# Design review of a nanobody against UPF0305 protein Mpal_0722

A tyrosine offers its aromatic ring in a mostly helical site rich in acidic side chains. The target is UPF0305 protein Mpal_0722, from Methanomicrobiales. All structures and binding outcomes described here are computed predictions, not measurements.

Target sequence: MNGSDLLLRIQSDLEEISGYTSRIAVEIPLRSEEPSTIISRLAVYNYQTYLEIRSLSGIAPDFEIDEKRLGQMYSVLAHYLDRYAPGNEDLHCYVTAISIYLTFIAHKPLHPPGSFSEEIQIVRRGSLYYCSGRRKFIRDNPSLCRFCVCQPA

Starting nanobody: QVQLQESGGGLVQAGGSLRLSCAASGRTFKVQAMGWFRQAPGKEREFVATIRLFGGITYYTDSVKGRFTISRDNAKNTVYLQMNSLKPDDTAVYYCAASRSWSGNLRLESQYNYWGQGTQVTVSS

This is the structural model for those sequences.
């Protein structure tokens, strides 16, 4: 599986939840004008990533995807989302598609760069990202940190 | 909700070949594996072959190894079963199945969450 195949899959998955993403398109601009919370900052970052995915023609750099790691990330995402957002299948699809895109196609962090929270500060230096929270949160069960592109800070 | 649609069944002489297809539609993003089971008249449904959609690891029952090949097209959410050197004992209804399980024993019927309607394969002597 190459990057273009994965991007087409992600775009197809997001089309299956078009009703949900239409509601997000109305709600997110309103949230971006409210006092910033961790949840709101993540929601805005994910929506901006969703818009980026939609702007692509279905063609990504022709590189091979590590399919074993991809399958592992899908599995951990499913476990993570079942624990923290049980029963919300549209949200599961949305977060999964965005997280897979960020990691395997865009090579961007799973959390917005900058001061995301007191414990999570993400700094870009050149082409690399550094996360102050990685050493702590990689130990959680489940944890997505093992898949995030960020290095330990 | 995931729907599975089989195609490619039919009547074939012993020694012949058939290719089964199974297309998945709906909310397929959690599907980790797809495979085939078969049920001959008067027998229990048995495992034939499965493939992990990511990584491409394949599993076969012993009686089909070397004759059957399972493959996938992730862009089309489709798996294929190429059946060569068919024998009368391969006569059965073939069911496509899909699993959300990353780690379970994919030879076990209980690991599969979604099932197709089945397609008849008949091998005449």
């Amino acid at each position: 599986m190459n990057g273009s195949d994965l991007l087409l899959r992600i775009q197809s998955d997001l089309e299956e939840i078009s009703g949900y993403t239409s509601r997000i398109a109305v709600e997110i601009p309103l949230r971006s004008e409210e006092p910033s919370t961790i949840i709101s900052r993540l929601a805005v970052y994910n929506y901006q990533t969703y818009l980026e995915i939609r702007s692509l023609s279905g063609i990504a750099p022709d590189f091979e995807i590590d399919e074993k790691r991809l399958g592992q990330m899908y599995s951990v995402l499913a476990h993570y989302l079942d624990r923290y957002a049980p029963g919300n299948e549209d949200l599961h699809c949305y977060v999964t598609a965005i997280s897979i895109y960020l990691t395997f196609i865009a090579h961007k962090p799973l959390h917005p760069p900058g001061s995301f929270s007191e414990e999570i500060q993400i700094v870009r230096r050149g082409s690399l990202y550094y996360c102050s929270g990685r050493r702590k949160f990689i130990r959680d069960n489940p944890s997505l940190c093992r898949f995030c592109v960020c290095q330990p800070a | 909700q995931v729907q599975l649609q089989e195609s490619g069944g039919g009547l074939v002489q012993a020694g012949g070949s058939l290719r089964l297809s199974c297309a998945a539609s709906g909310r397929t993003f959690k599907v980790q594996a797809m495979g085939w089971f078969r049920q001959a008249p008067g027998k229990e449904r048995e495992f034939v072959a499965t493939i992990r959609l990511f990584g491409g690891i394949t599993y076969y029952t012993d009686s089909v190894k070397g004759r059957f090949t399972i493959s996938r097209d992730n862009a089309k959410n489709t798996v294929y079963l190429q059946m060569n050197s068919l024998k009368p004992d391969d006569t059965a209804v073939y069911y496509c199945a899909a699993s959300r399980s990353w780690s379970g024993n994919l030879r076990l019927e209980s690991q599969y969450n979604y099932w197709g309607q089945g397609t008849q394969v008949t091998v005449s002597s």

Numbering is sequential along each chain, not by an antibody scheme. At the start, that target tyrosine, Y74, lies against the binder's F54 in CDR2. In CDR1, binder F29 rests on target H92, C93 and T96, while binder R27 and K30 pair with acidic residues. The binder's framework also takes part, and its CDR3 residue W102 touches target S75. Each mutant is made from the running best and compared with it.

1. The change is K to T at position 30 in CDR1, where the lysine forms salt bridges with target D82 and E89 and both packs against and hydrogen-bonds to H92. It is predicted to weaken binding greatly. No reliable pose emerges, probably because a short, neutral threonine cannot pair with this acidic patch.

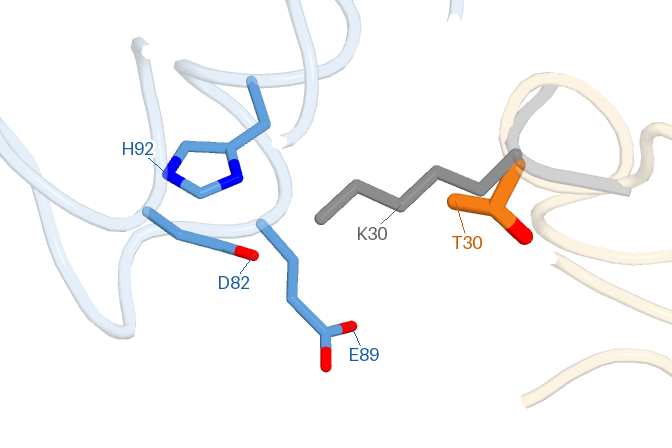
K to T at position 30 beside target D82, E89 and H92, with the old side chain gray, the new one orange and target residues blue. Dashes in these pictures mark polar contacts in a single prediction; only those that persist from model to model count as bonds in the text.

2. This mutant combines G to R at position 26 in CDR1 with F to I at position 54. The glycine grazes target E16, and the phenylalanine lies against target R9, L70, G71 and Y74. The pair is predicted to diminish binding. The arginine adds no contact, while the isoleucine trades target G71 for M1 and E67. Binder R72 loses its salt bridge to target E67, so the new shape may disturb the neighbouring framework.

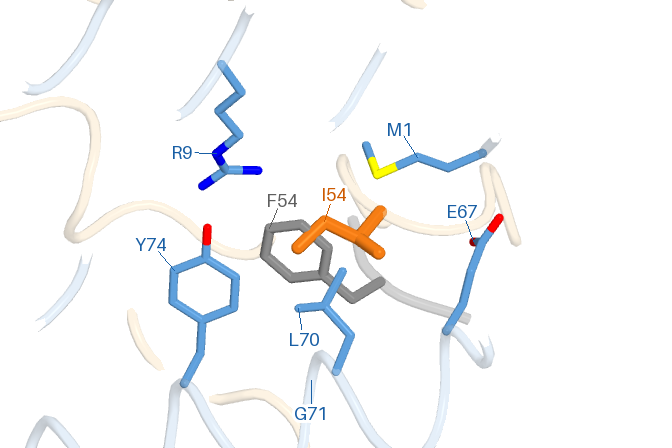
F to I at position 54 among target M1, R9, E67, L70, G71 and Y74.

3. G to I at position 26 comes with R to S at position 27, replacing the glycine near target E16 and the arginine paired with target D90. The combination is predicted to be very damaging, and the binder cannot be placed with confidence. The missing salt bridge is a plausible cause, though the isoleucine may contribute.

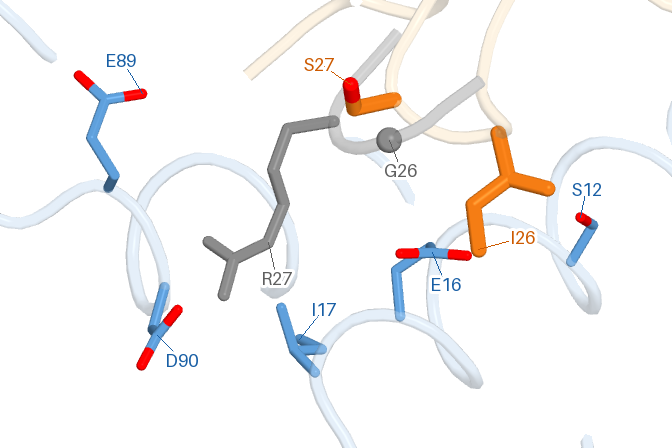
R to S at position 27 and G to I at position 26, overlaid on the earlier pose near target E16, E89 and D90.

4. The changes are G to S at position 26, at the edge of target E16, and R to K at position 52, a CDR2 residue with no stable target contact. They are predicted to boost binding, and both enter the running best. Neither gains a contact itself, so the effect appears indirect. Binder R27 adds a backbone hydrogen bond to target E16, binder R100 pairs with target D82, and binder W102 meets target K68. Binder K30 gives up its salt bridge to target D82 and its hydrogen bond to H92, suggesting that those bonds are dispensable.

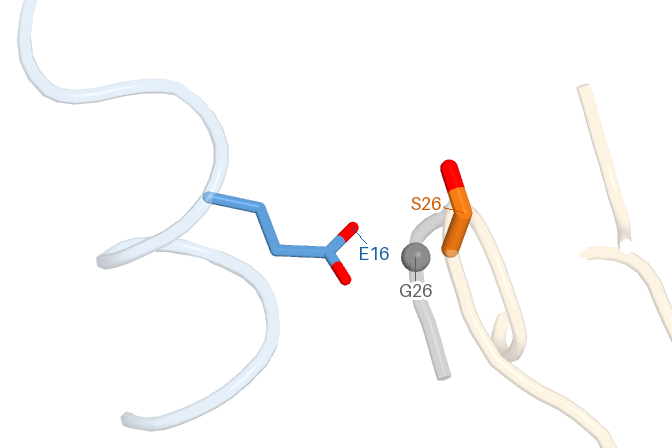
G to S at position 26 beside target E16.

5. Q to M at position 32 in CDR1 accompanies G to R at position 55 in CDR2. The glutamine touches target Y74, and the glycine backbone hydrogen-bonds to target E67. By the score, this mutant is far inferior. It has no dependable pose. Arginine may crowd a turn that suits glycine, but its effect cannot be separated from the methionine's.

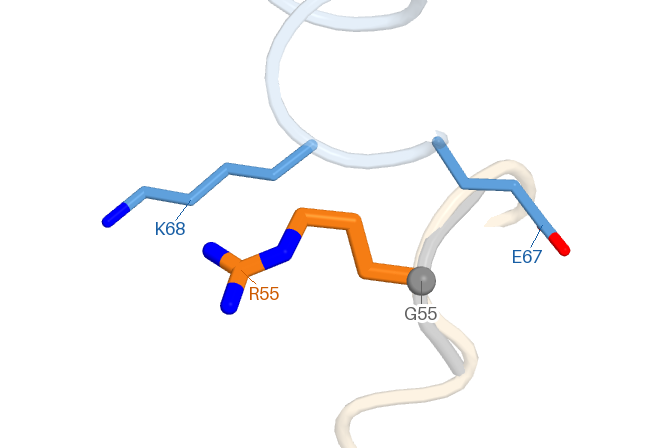
G to R at position 55, overlaid on the earlier pose beside target E67 and K68.

6. F to L at position 54 is paired with R to K at position 100 in CDR3. The phenylalanine now contacts target M1, R9, E67, L70, G71 and Y74, and the arginine bridges to target D82. These changes are predicted to be very harmful. The leucine misses target E67 and G71, the lysine holds no steady contact, and the pose shifts, breaking the bonds from binder G55 and R72 to target E67. Preserving hydrophobicity and charge seems insufficient when the shapes differ.

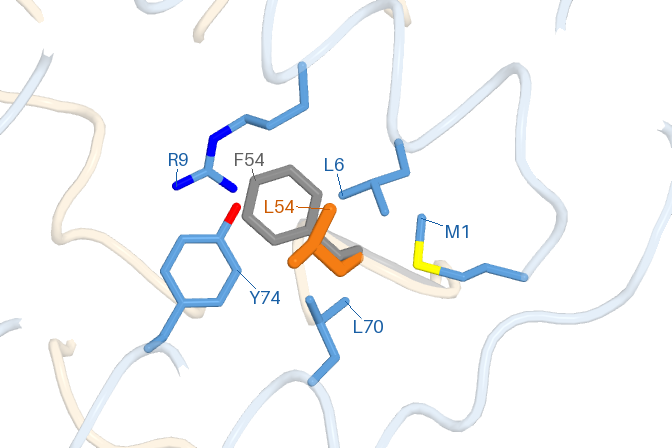
F to L at position 54 near target M1, L6, R9, L70 and Y74, with the old binder overlaid on the new pose.

7. This mutant carries S to T at position 26, F to M at position 29, F to R at position 54 and G to R at position 55. The serine skims target E16, the phenylalanines cover the patches around target C93 and Y74, and the glycine bonds to target E67. The set is predicted to diminish binding sharply. No convincing pose remains, perhaps because both aromatic anchors disappear at once.

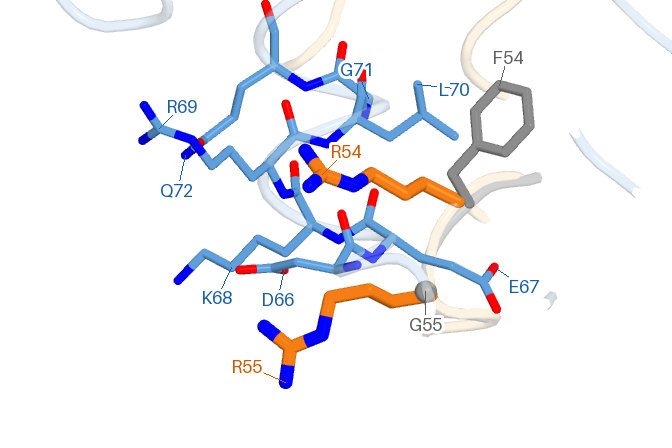
F to R at position 54 and G to R at position 55, overlaid on the earlier pose along target D66 to Q72.

8. T to S at position 28 in CDR1 joins F to H at position 54. The threonine only brushes target R9 and D13, whereas the phenylalanine fills the patch around target L70 and Y74. Together they are predicted to be highly damaging, and the binder's placement becomes uncertain. A smaller, more polar ring probably suits that patch poorly, although the serine is not tested alone.

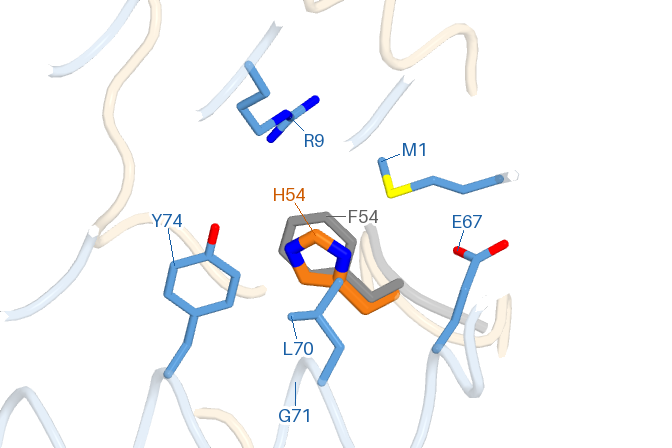
F to H at position 54 among target M1, R9, E67, L70, G71 and Y74.

9. Q to L at position 32 replaces the polar side chain resting on target Y74. It is predicted to strengthen binding greatly, and the mutant becomes the running best. The leucine keeps that contact and adds target S75. A compact hydrocarbon probably covers the tyrosine ring without the cost of shielding an amide from water.

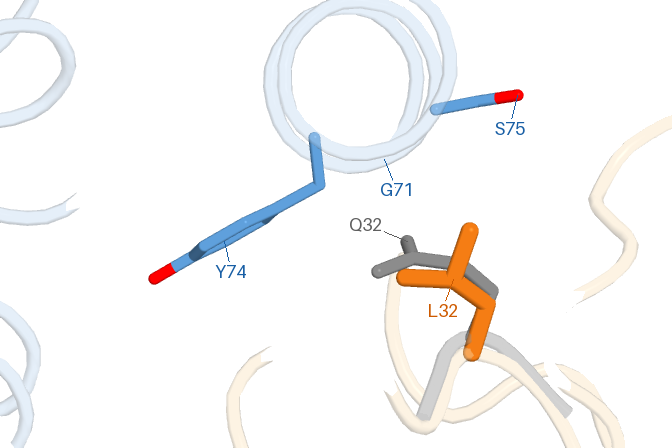
Q to L at position 32 beside target G71, Y74 and S75.

10. L to K at position 53 in CDR2 comes with R to H at position 100. The leucine lightly touches target E67, and the arginine pairs with target D82. The mutant is far inferior by the score and yields no trustworthy pose. Histidine, short and mostly neutral, is unlikely to keep a salt bridge that even lysine loses in mutant 6, but position 53 may share the blame.

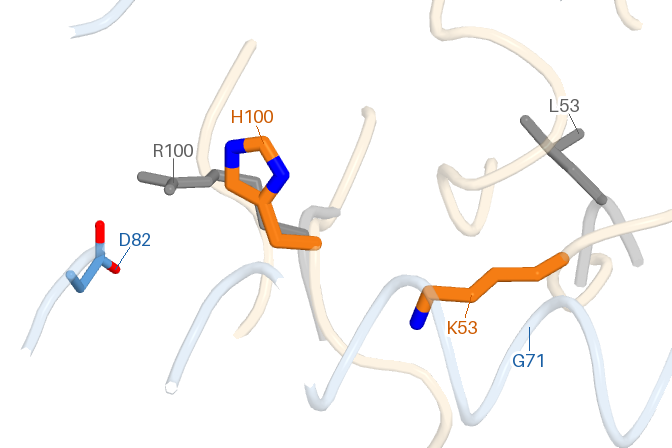
R to H at position 100 and L to K at position 53, overlaid on the earlier pose near target G71 and D82.

11. F to L at position 29 alters the side chain lying across target H92, C93 and T96. This single change is predicted to be very harmful. The binder finds no reliable placement, which suggests that this stretch of helix needs a broad, flat ring more than hydrophobicity alone.

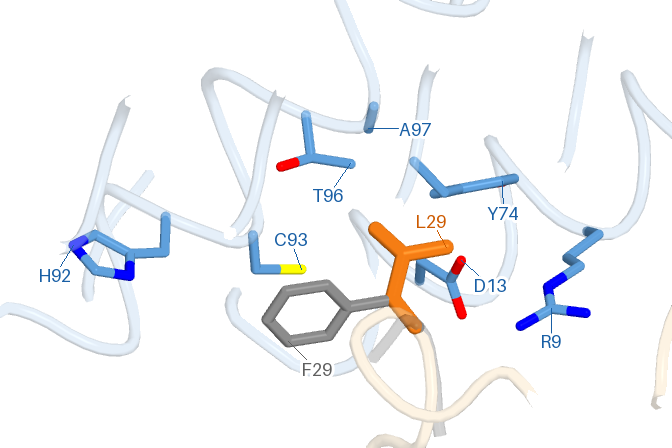
F to L at position 29 near target R9, D13, Y74, H92, C93 and T96.

12. The changes are F to Y at position 29, I to D at position 57 in CDR2, and, in CDR3, S to D at position 103 and Q to E at position 111. Only the phenylalanine has steady contacts, with target H92, C93 and T96. The set is predicted to be advantageous and passes whole into the running best. The tyrosine preserves the packing and adds a hydrogen bond to the backbone of target C93. Binder D57 grazes target K68, the other new acids make no lasting contact, and the backbone of binder N74 bonds to target R9. The added hydroxyl is an attractive explanation, but no mutant isolates it.

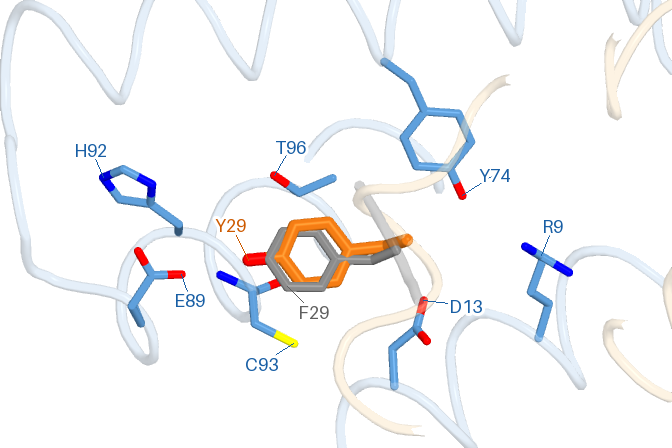
F to Y at position 29 near target R9, Y74, E89, H92, C93 and T96.

13. R to L at position 27 is combined with G to W at position 55. The arginine bridges to target E16 and D90 and bonds to the backbone of E89, while the glycine bonds to target E67. The pair is predicted to weaken binding. The leucine settles against target E16 and C93, and the tryptophan against target G71 and Q72. This packing apparently fails to repay the lost polar bonds, and binder L32 also leaves target Y74.

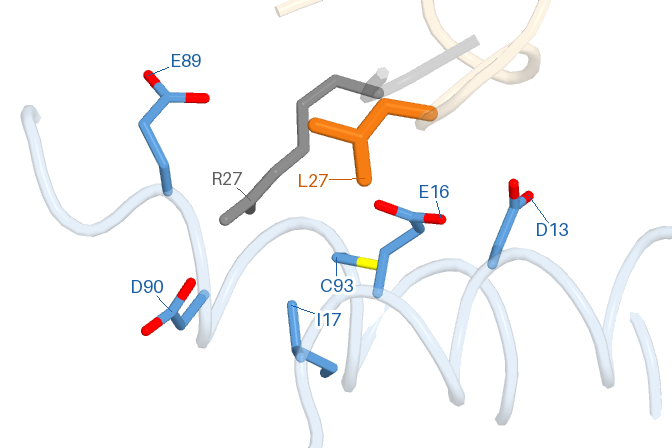
R to L at position 27 among target D13, E16, I17, E89, D90 and C93.

14. L to F at position 32 puts a ring where leucine meets target Y74 and S75. The change is predicted to diminish binding substantially. The phenylalanine touches the same residues, but binder R100 loses its bridge to target D82, binder F54 leaves target E67, and binder N74 loses its bond to target R9. The extra bulk probably nudges the surrounding interface out of position.

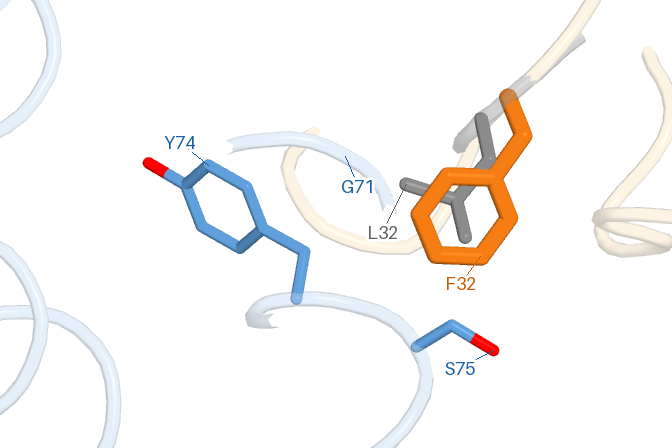
L to F at position 32 beside target G71, Y74 and S75.

15. L to Y at position 32 places a hydroxyl-bearing ring at the same contact with target Y74 and S75. It is predicted to be very damaging. The tyrosine packs against both and hydrogen-bonds to their backbones, yet binder Y29, F54 and N74 lose contacts with target H92, M1 and R9, respectively. As with phenylalanine, size seems to cost more than local contacts return.

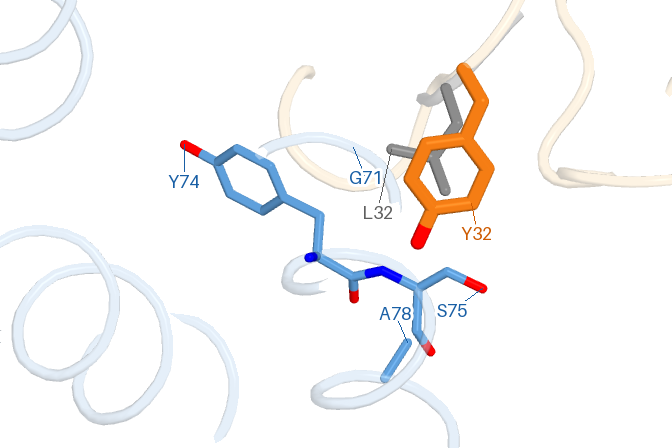
L to Y at position 32 beside target G71, Y74, S75 and A78.

16. T to W at position 28 enlarges a residue in light contact with target R9 and D13. The result is inferior by the score. The tryptophan only skims target R9, binder N74 and N77 lose their hydrogen bonds to that arginine, and binder R27 loses its bond to the backbone of target E89. The large ring likely disturbs this network while adding little packing.

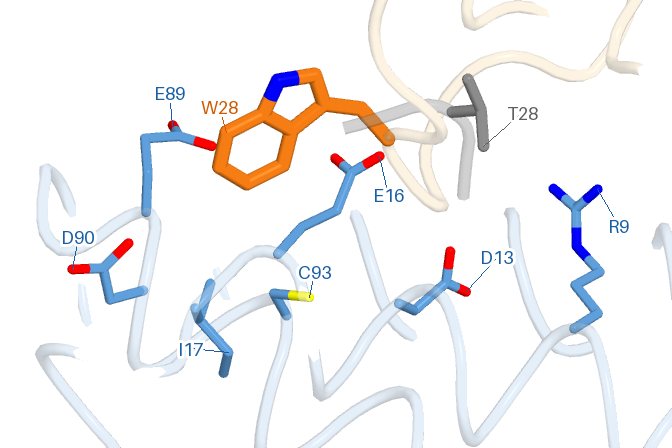
T to W at position 28 near target R9, D13, E16, E89 and D90.

The overall best is mutant 12, which is far superior to the start by the score and has a confidently predicted interface. It carries S26 and K52 from mutant 4, L32 from mutant 9, and its own Y29, D57, D103 and E111.

Final nanobody: QVQLQESGGGLVQAGGSLRLSCAASSRTYKVLAMGWFRQAPGKEREFVATIKLFGGDTYYTDSVKGRFTISRDNAKNTVYLQMNSLKPDDTAVYYCAASRSWDGNLRLESEYNYWGQGTQVTVSS

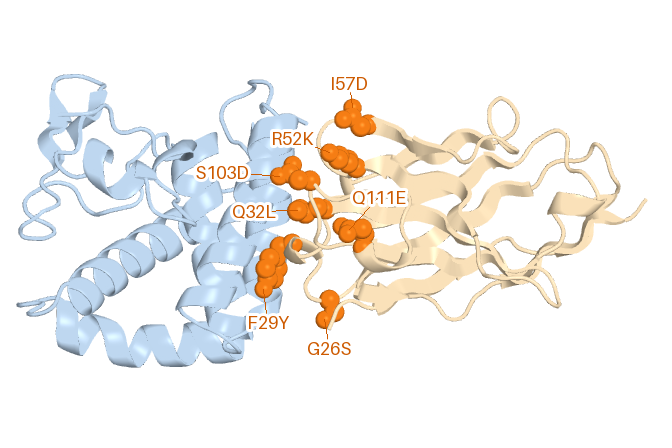
The whole final complex, with the target pale blue, the binder pale orange and the side chains that differ from the start as orange spheres.

The predictions favor a binder with closely fitted side chains at positions 29, 32 and 54. Position 29 wants an aromatic ring over target H92, C93 and T96, with tyrosine able to add a backbone hydrogen bond. Position 32 does best with leucine against target Y74 and S75, the only gain traced to a single change. Position 54 appears to want phenylalanine beside target L70, G71 and Y74, although every replacement comes with other changes.

Around this core, the predictions favor long, positive side chains facing the target's acids: binder R27 at target E16 and D90, K30 at target E89, R72 at target E67, and R100 at target D82. They also favor keeping binder G55 and the hydrogen bonds from binder N74 and N77 to target R9. They argue against rings at position 32, an aliphatic residue at 29, tryptophan at 28, shortening the lysine at 30 and, less certainly, bulk at 55 or replacing the arginines at 27 and 100.